# Varying a minibinder against a GntR family regulator

The target was a GntR family transcriptional regulator from Streptomycetaceae.

Target sequence: MNLDRSVPVWPQVADDLRRRLDAGEWGPGDRFPGTVDIAAQYDVSQSTAQKAVAAIRSEGRLRTVLGQGSFVCES

Starting binder sequence: SMDHLSEKQKEEIAERLSNIMIKLVELVEDPKLEKELNKFQEALFEGKIGDDLLPFLRKFLKFMKKVSRKNPGSKEIKELIKDLKEVIKIAQ

Predicted structure:
Amino acid sequence: MNLDRSVPVWPQVADDLRRRLDAGEWGPGDRFPGTVDIAAQYDVSQSTAQKAVAAIRSEGRLRTVLGQGSFVCES
Amino acid sequence: SMDHLSEKQKEEIAERLSNIMIKLVELVEDPKLEKELNKFQEALFEGKIGDDLLPFLRKFLKFMKKVSRKNPGSKEIKELIKDLKEVIKIAQ
């Protein structure tokens, strides 16, 4: 995707992550990629990736397992 | 290690830590503090804490106290520190 860097970037990354989740790229119980991978995929800073993923978490779509990482919630 | 914790305790700790970090992302504006916060978030959300849960939590508490000192008017950060102290009690 092409990011519009004249406006805040993290909401655009969050929107694309929502689209990919809605499309079933990650299903219930799948491991969600880490923010290092997300930052690389979108060519954005670590902080941008973490803000985008934080928005996804606040929507209740991800769950964290201590020592294992983040997973897509069961729908 | 986390061997002394029940599955429900681990779930509660993960939930509370996640909420603290989500809220803290919106409250930290200093780029140097953002870089430090990124490391804690990576450890938690990417499963890199390992067996050292209590040392991780204590380092995070020290970091949050530093953030609070640099934002002395923020009641929100102080409330998050109280939440983290409760998480530490559960993890002990």

Every structure and binding effect described here was computed rather than measured.

## 1. E46H and G47T

The starting binder served as the first template. Its E46, in helix 2, lay against target G34 and hydrogen-bonded to T35, while its loop residue G47 grazed target G67, Q68 and G69. With E46H and G47T, the design ranked worse. H46 kept the G34 contact but lost the bonds, and T47 pressed against target G67 and Q68. Either losing the carboxylate or crowding the loop could have been responsible.

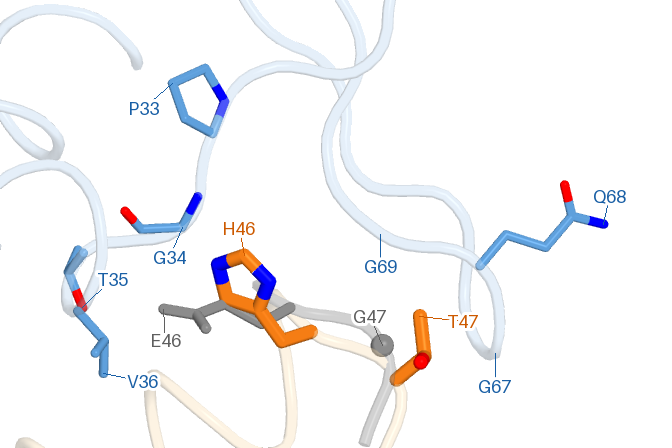
E46H and G47T near target G34, T35, G67 and Q68, with old side chains gray, new ones orange and target residues blue. In every panel, a dashed line is a polar contact in that particular model; only those that persist from model to model count as bonds in the text.

## 2. I22Y

In binder helix 1, I22 rested on target R57 and S58. Changing it to tyrosine gave a design that scored below the template. Y22 touched target A54 and S58 but gave up R57, suggesting that the long ring fitted this helix surface less well than a compact, branched side chain.

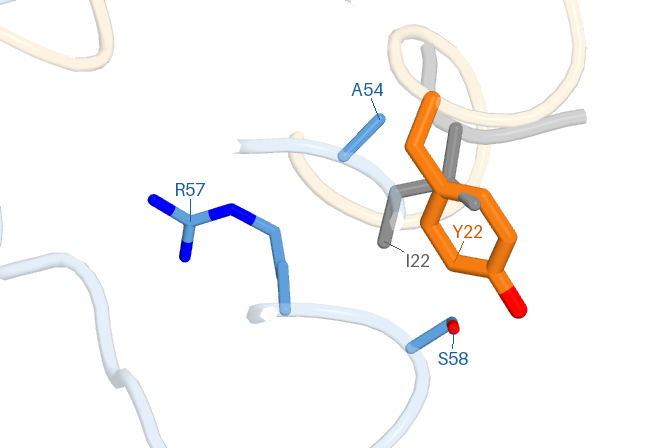
I22Y beside target A54, R57 and S58.

## 3. L44H

L44H changed a helix 2 leucine that leaned on target T64. Predicted binding was far stronger, and this design became the template. H44 still lay against T64, binder L53 in helix 3 now reached target L66, and binder E46 lost a hydrogen bond to target T35. A flat ring may have seated better on the target strand, although the contacts hardly explained so large a gain.

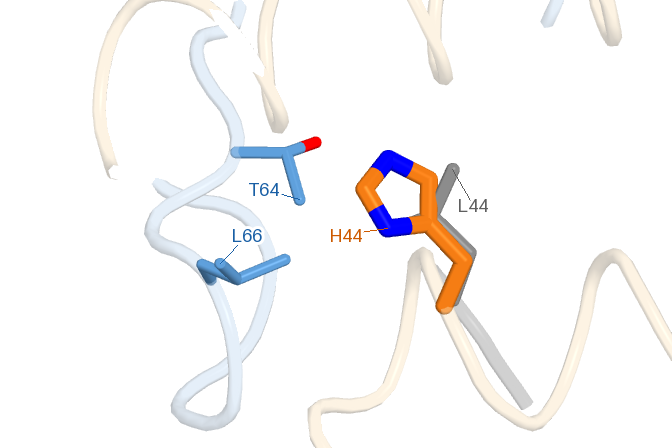
L44H beside target T64 and L66.

## 4. E46D

In the new template, binder E46 only brushed the target around R31, G34 and T35. E46D, which shortened it by one carbon, was far inferior by the score. Yet D46 hydrogen-bonded to target R31, T35 and V36, so the contacts did not account for the loss. Perhaps drawing a charge out of water cost more than those bonds returned.

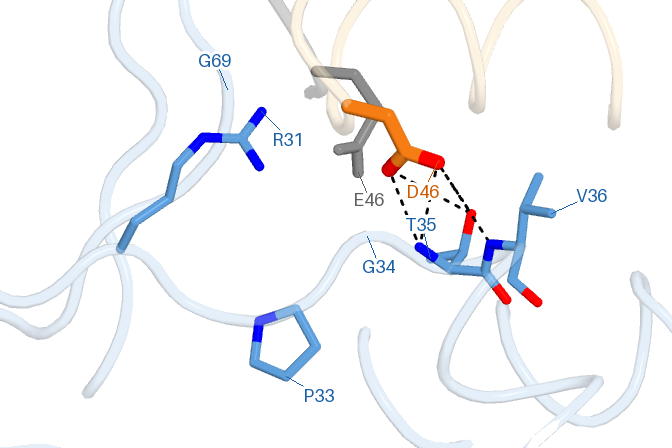
E46D among target R31, G34, T35 and V36.

## 5. E34Y and N38K

Both changes fell in binder helix 2, where E34 skimmed target S47 and K51, and N38 touched target Q46 and hydrogen-bonded to S47. The pair ranked worse than the template. Y34 found no lasting partner, and K38 merely grazed target Q50. Losing the short amide and its hydrogen bond was a plausible cause, but neither change was tested alone.

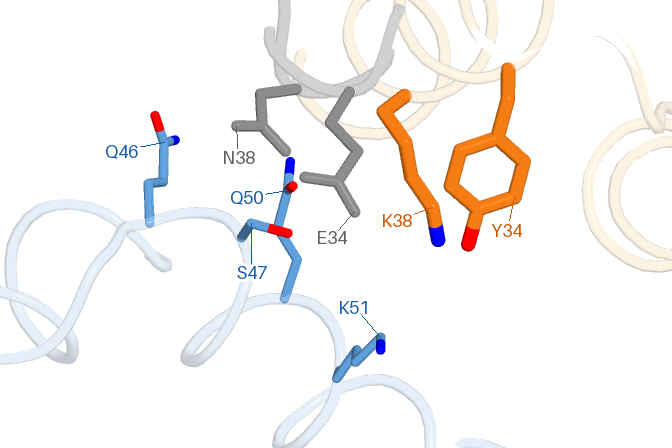
N38K and E34Y near target Q46, S47, Q50 and K51.

## 6. Q41N

Q41N shortened a helix 2 amide that lay against target Q50. The design scored about level with the template, which was kept. N41 hydrogen-bonded to Q50, and binder E42 to target T35. Such bonds may simply have replaced bonds to water, leaving little net benefit.

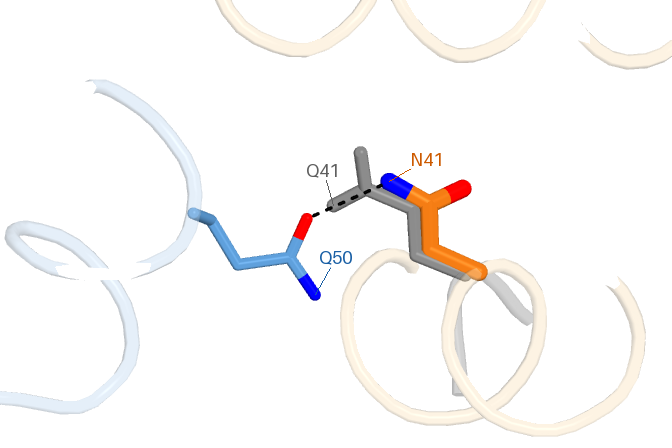
Q41N beside target Q50.

## 7. H44Q and G47H

H44Q replaced the binder ring resting on target T64, while G47H put a ring on the glycine close to target G67, Q68 and G69. Predicted binding was far weaker. The complex could not be modelled reliably, so there were no new contacts to interpret. Removing the ring at 44, adding bulk at 47, or both might have unseated the binder.

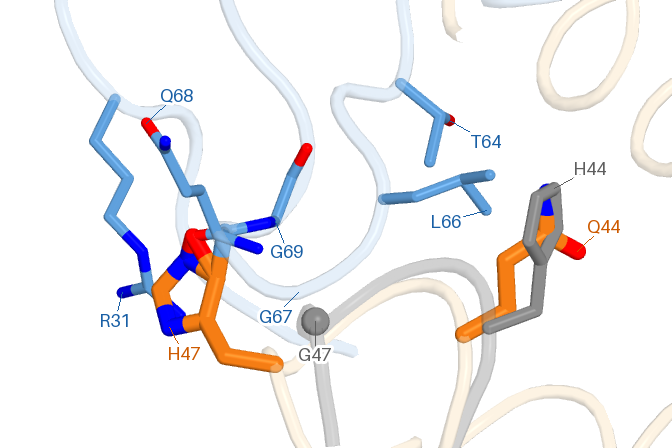
G47H and H44Q with target T64, L66, G67, Q68 and G69.

## 8. Q41H and I49S

Binder Q41, which contacted target Q50, became histidine, and loop residue I49, which lightly touched target L66, became serine. The result scored below the template. H41 stayed on Q50, but S49 made no stable target contact. Swapping a hydrophobic side chain for a small polar one may have loosened the binder loop near L66.

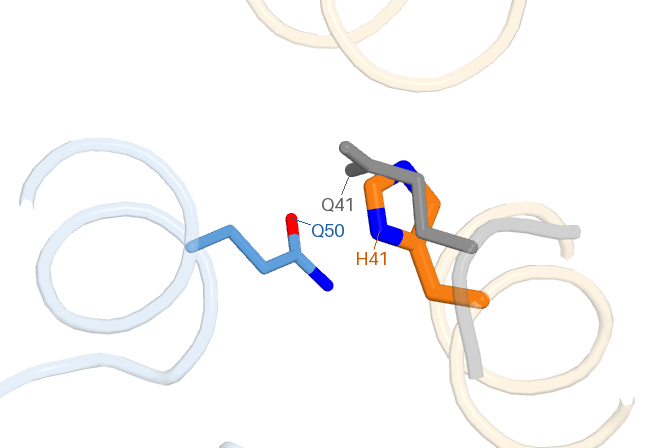
Q41H beside target Q50.

## 9. I13E and F45L

Binder I13, in helix 1, sat against target L66. F45, in helix 2, lay on target R57 and T64 while its backbone hydrogen-bonded to target S70. Together, I13E and F45L ranked far worse, and no dependable binding arrangement emerged. A charge beside hydrophobic L66 and the loss of a well-seated ring were both likely liabilities, though their effects could not be separated.

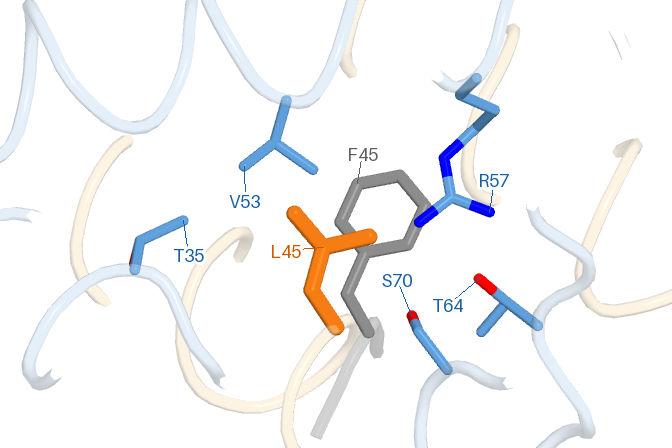
F45L with target T35, V53, R57, T64 and S70.

## 10. K10V and Q41N

K10V changed a helix 1 lysine touching target L66, and Q41N again shortened the amide facing target Q50. Predicted binding was essentially unchanged, and the template stayed. V10 kept the L66 contact, and N41 again hydrogen-bonded to Q50. The lysine had probably contributed through its hydrocarbon stem, a role valine could also fill.

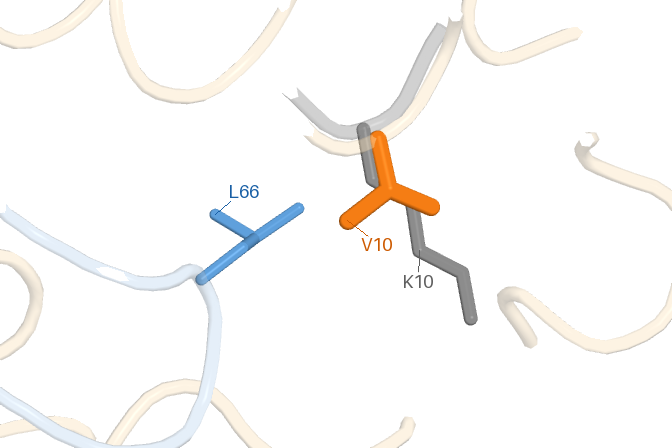
K10V beside target L66.

## 11. G47S

G47S alone gave a small polar side chain to the binder glycine skirting target G67, Q68 and G69. The design scored far below the template. The serine touched Q68 and hydrogen-bonded to the backbones of G67 and Q68, contacts that looked helpful and did not explain the drop. Accommodating the hydroxyl may have strained the loop or stripped it of water.

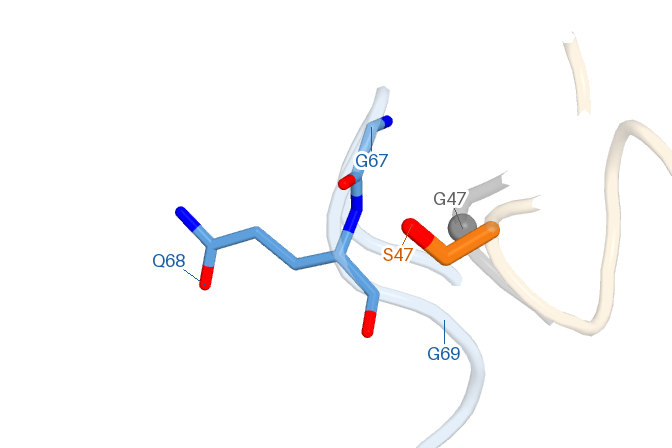
G47S facing target G67, Q68 and G69.

## 12. Q41H

The change of binder Q41, the neighbour of target Q50, to histidine was next made by itself. It ranked about even with the template and was not kept. H41 held the contact, while binder N38 moved its hydrogen bond from target S47 to Q50. This tolerance pointed to I49S as the likelier cause of the loss in design 8.

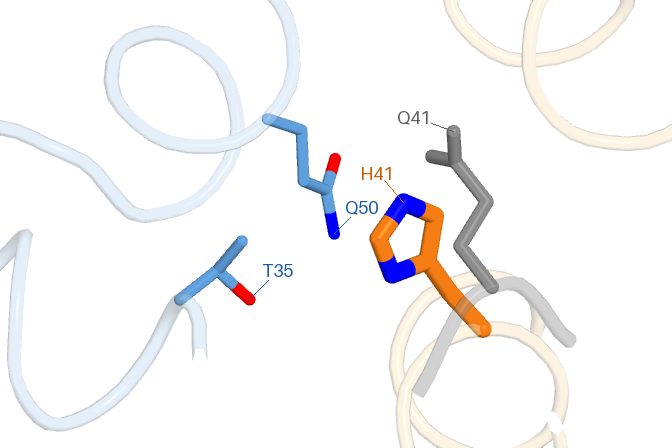
Q41H with target T35 and Q50.

## 13. E26F and H44F

Phenylalanine replaced both binder E26, a helix 1 residue without a consistent target contact, and H44, which lay on target T64. The design was superior by the score and became the template. F26 nestled against target W10, K51 and A54, F44 spanned target T64 and L66, and binder I22 regained target S58. Both rings probably buried more nonpolar surface, but neither could be credited alone.

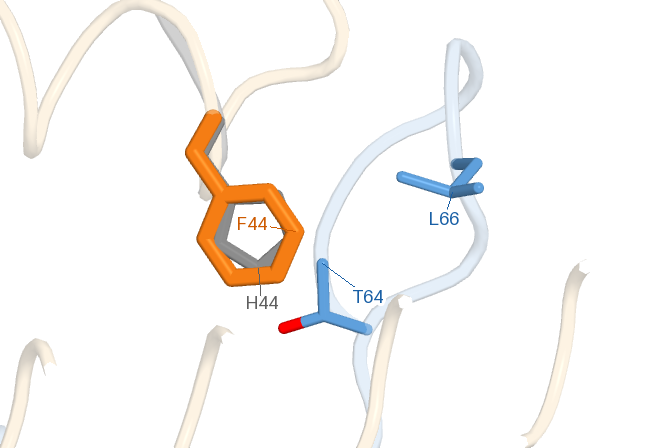
H44F beside target T64 and L66.

## 14. Q41S and F45Y

Q41S trimmed the binder side chain on target Q50, and F45Y added a hydroxyl to the ring on target R57 and T64. The ranking hardly moved, so the template was retained. S41 scarcely reached Q50, whereas Y45 preserved the ring contacts and the backbone bonding to target S70. Position 45 appeared to accept either ring, and position 41 again seemed undemanding.

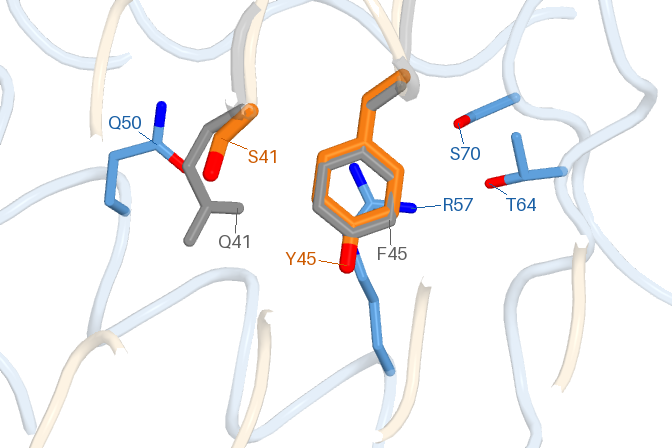
F45Y and Q41S near target Q50, R57, T64 and S70.

## 15. S18P and F44L

Binder S18, in helix 1, only grazed target R57, while F44 covered target T64 and L66. With S18P and F44L, predicted binding was weaker. Both new residues touched T64, but L44 missed L66, as binder K10 now did too. The loss agreed with a preference for a ring at 44, though proline, which lacks a backbone NH, could also have distorted helix 1.

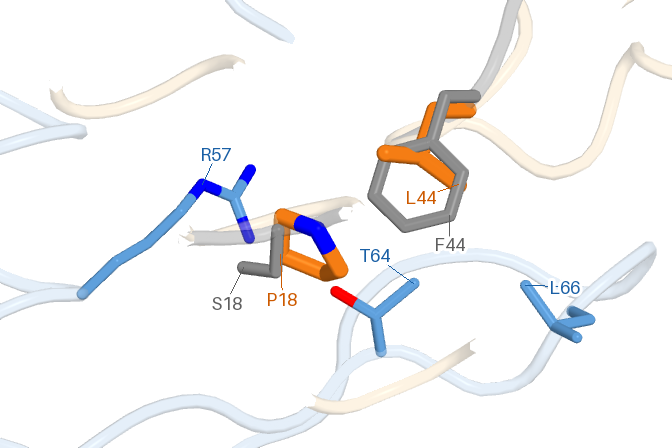
F44L and S18P near target R57, T64 and L66.

## 16. E42D and G47A

E42D shortened a helix 2 residue that brushed target V36, Q46 and Q50, and G47A added a methyl group near target G67 and Q68. The design scored on a par with the template, which remained. D42 hydrogen-bonded to Q46, and A47 settled against G67 and Q68. Position 47 apparently had room for a methyl group, unless E42D masked a cost.

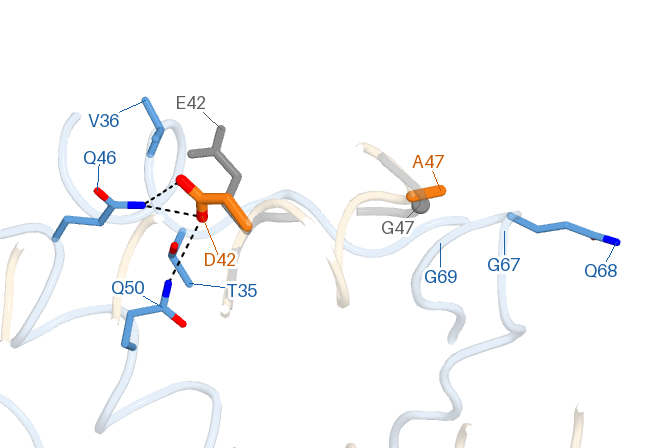
E42D and G47A near target V36, Q46, Q50, G67 and Q68.

## 17. A14R

A14R put a long, positive side chain in binder helix 1, where alanine had just skimmed target T64 and L66. It was inferior by the score. R14 touched both residues and also target R63, bringing like charges together. That repulsion probably outweighed a new salt bridge between binder E11 and target R63.

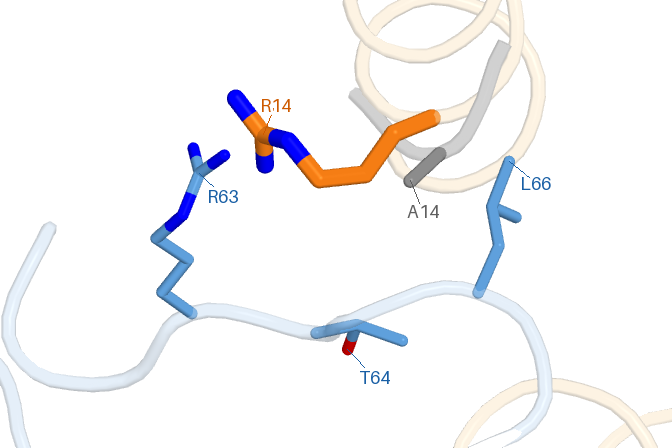
A14R beside target R63, T64 and L66.

## What the predictions favored

Design 13 was the best overall and ranked far better than the start, from which it differed by E26F and L44F.

Final binder sequence: SMDHLSEKQKEEIAERLSNIMIKLVFLVEDPKLEKELNKFQEAFFEGKIGDDLLPFLRKFLKFMKKVSRKNPGSKEIKELIKDLKEVIKIAQ

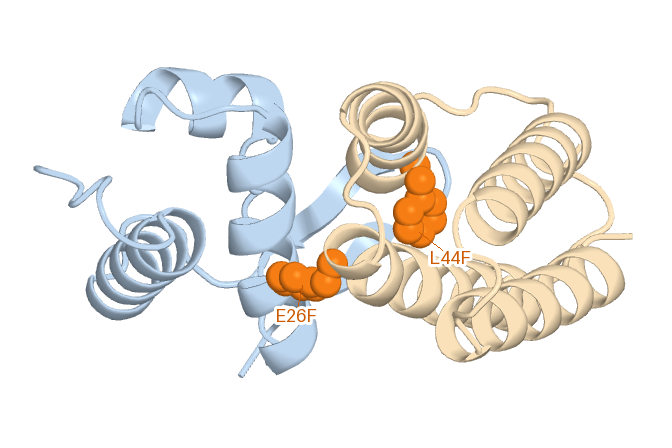
The final complex, with the target pale blue, the binder pale orange and the changed side chains F26 and F44 as orange spheres.

The predictions favored nonpolar cover for target T64 and L66: a ring at binder position 44, with binder M2, K10, I13 and L53 gathered around L66. At binder position 45, phenylalanine or tyrosine lay on target R57 and T64 and bonded through its backbone to target S70. Along the target helix from Q50 to S58, the best design placed hydrophobic I22, V25 and F26, the last also reaching target W10.

Among the binder's polar positions, the predictions favored keeping N38 and especially E46, while position 41 accepted several side chains. Position 47 suited glycine, or possibly alanine.

They disfavored aspartate at binder position 46, polar side chains at 47, tyrosine at 22 and arginine at 14, near target R63. Paired changes also cast doubt on a charge at 13, proline at 18, leucine at 45 and serine at 49. Extra hydrogen bonds were a poor guide to predicted binding, whereas both gains came with rings laid against the target surface.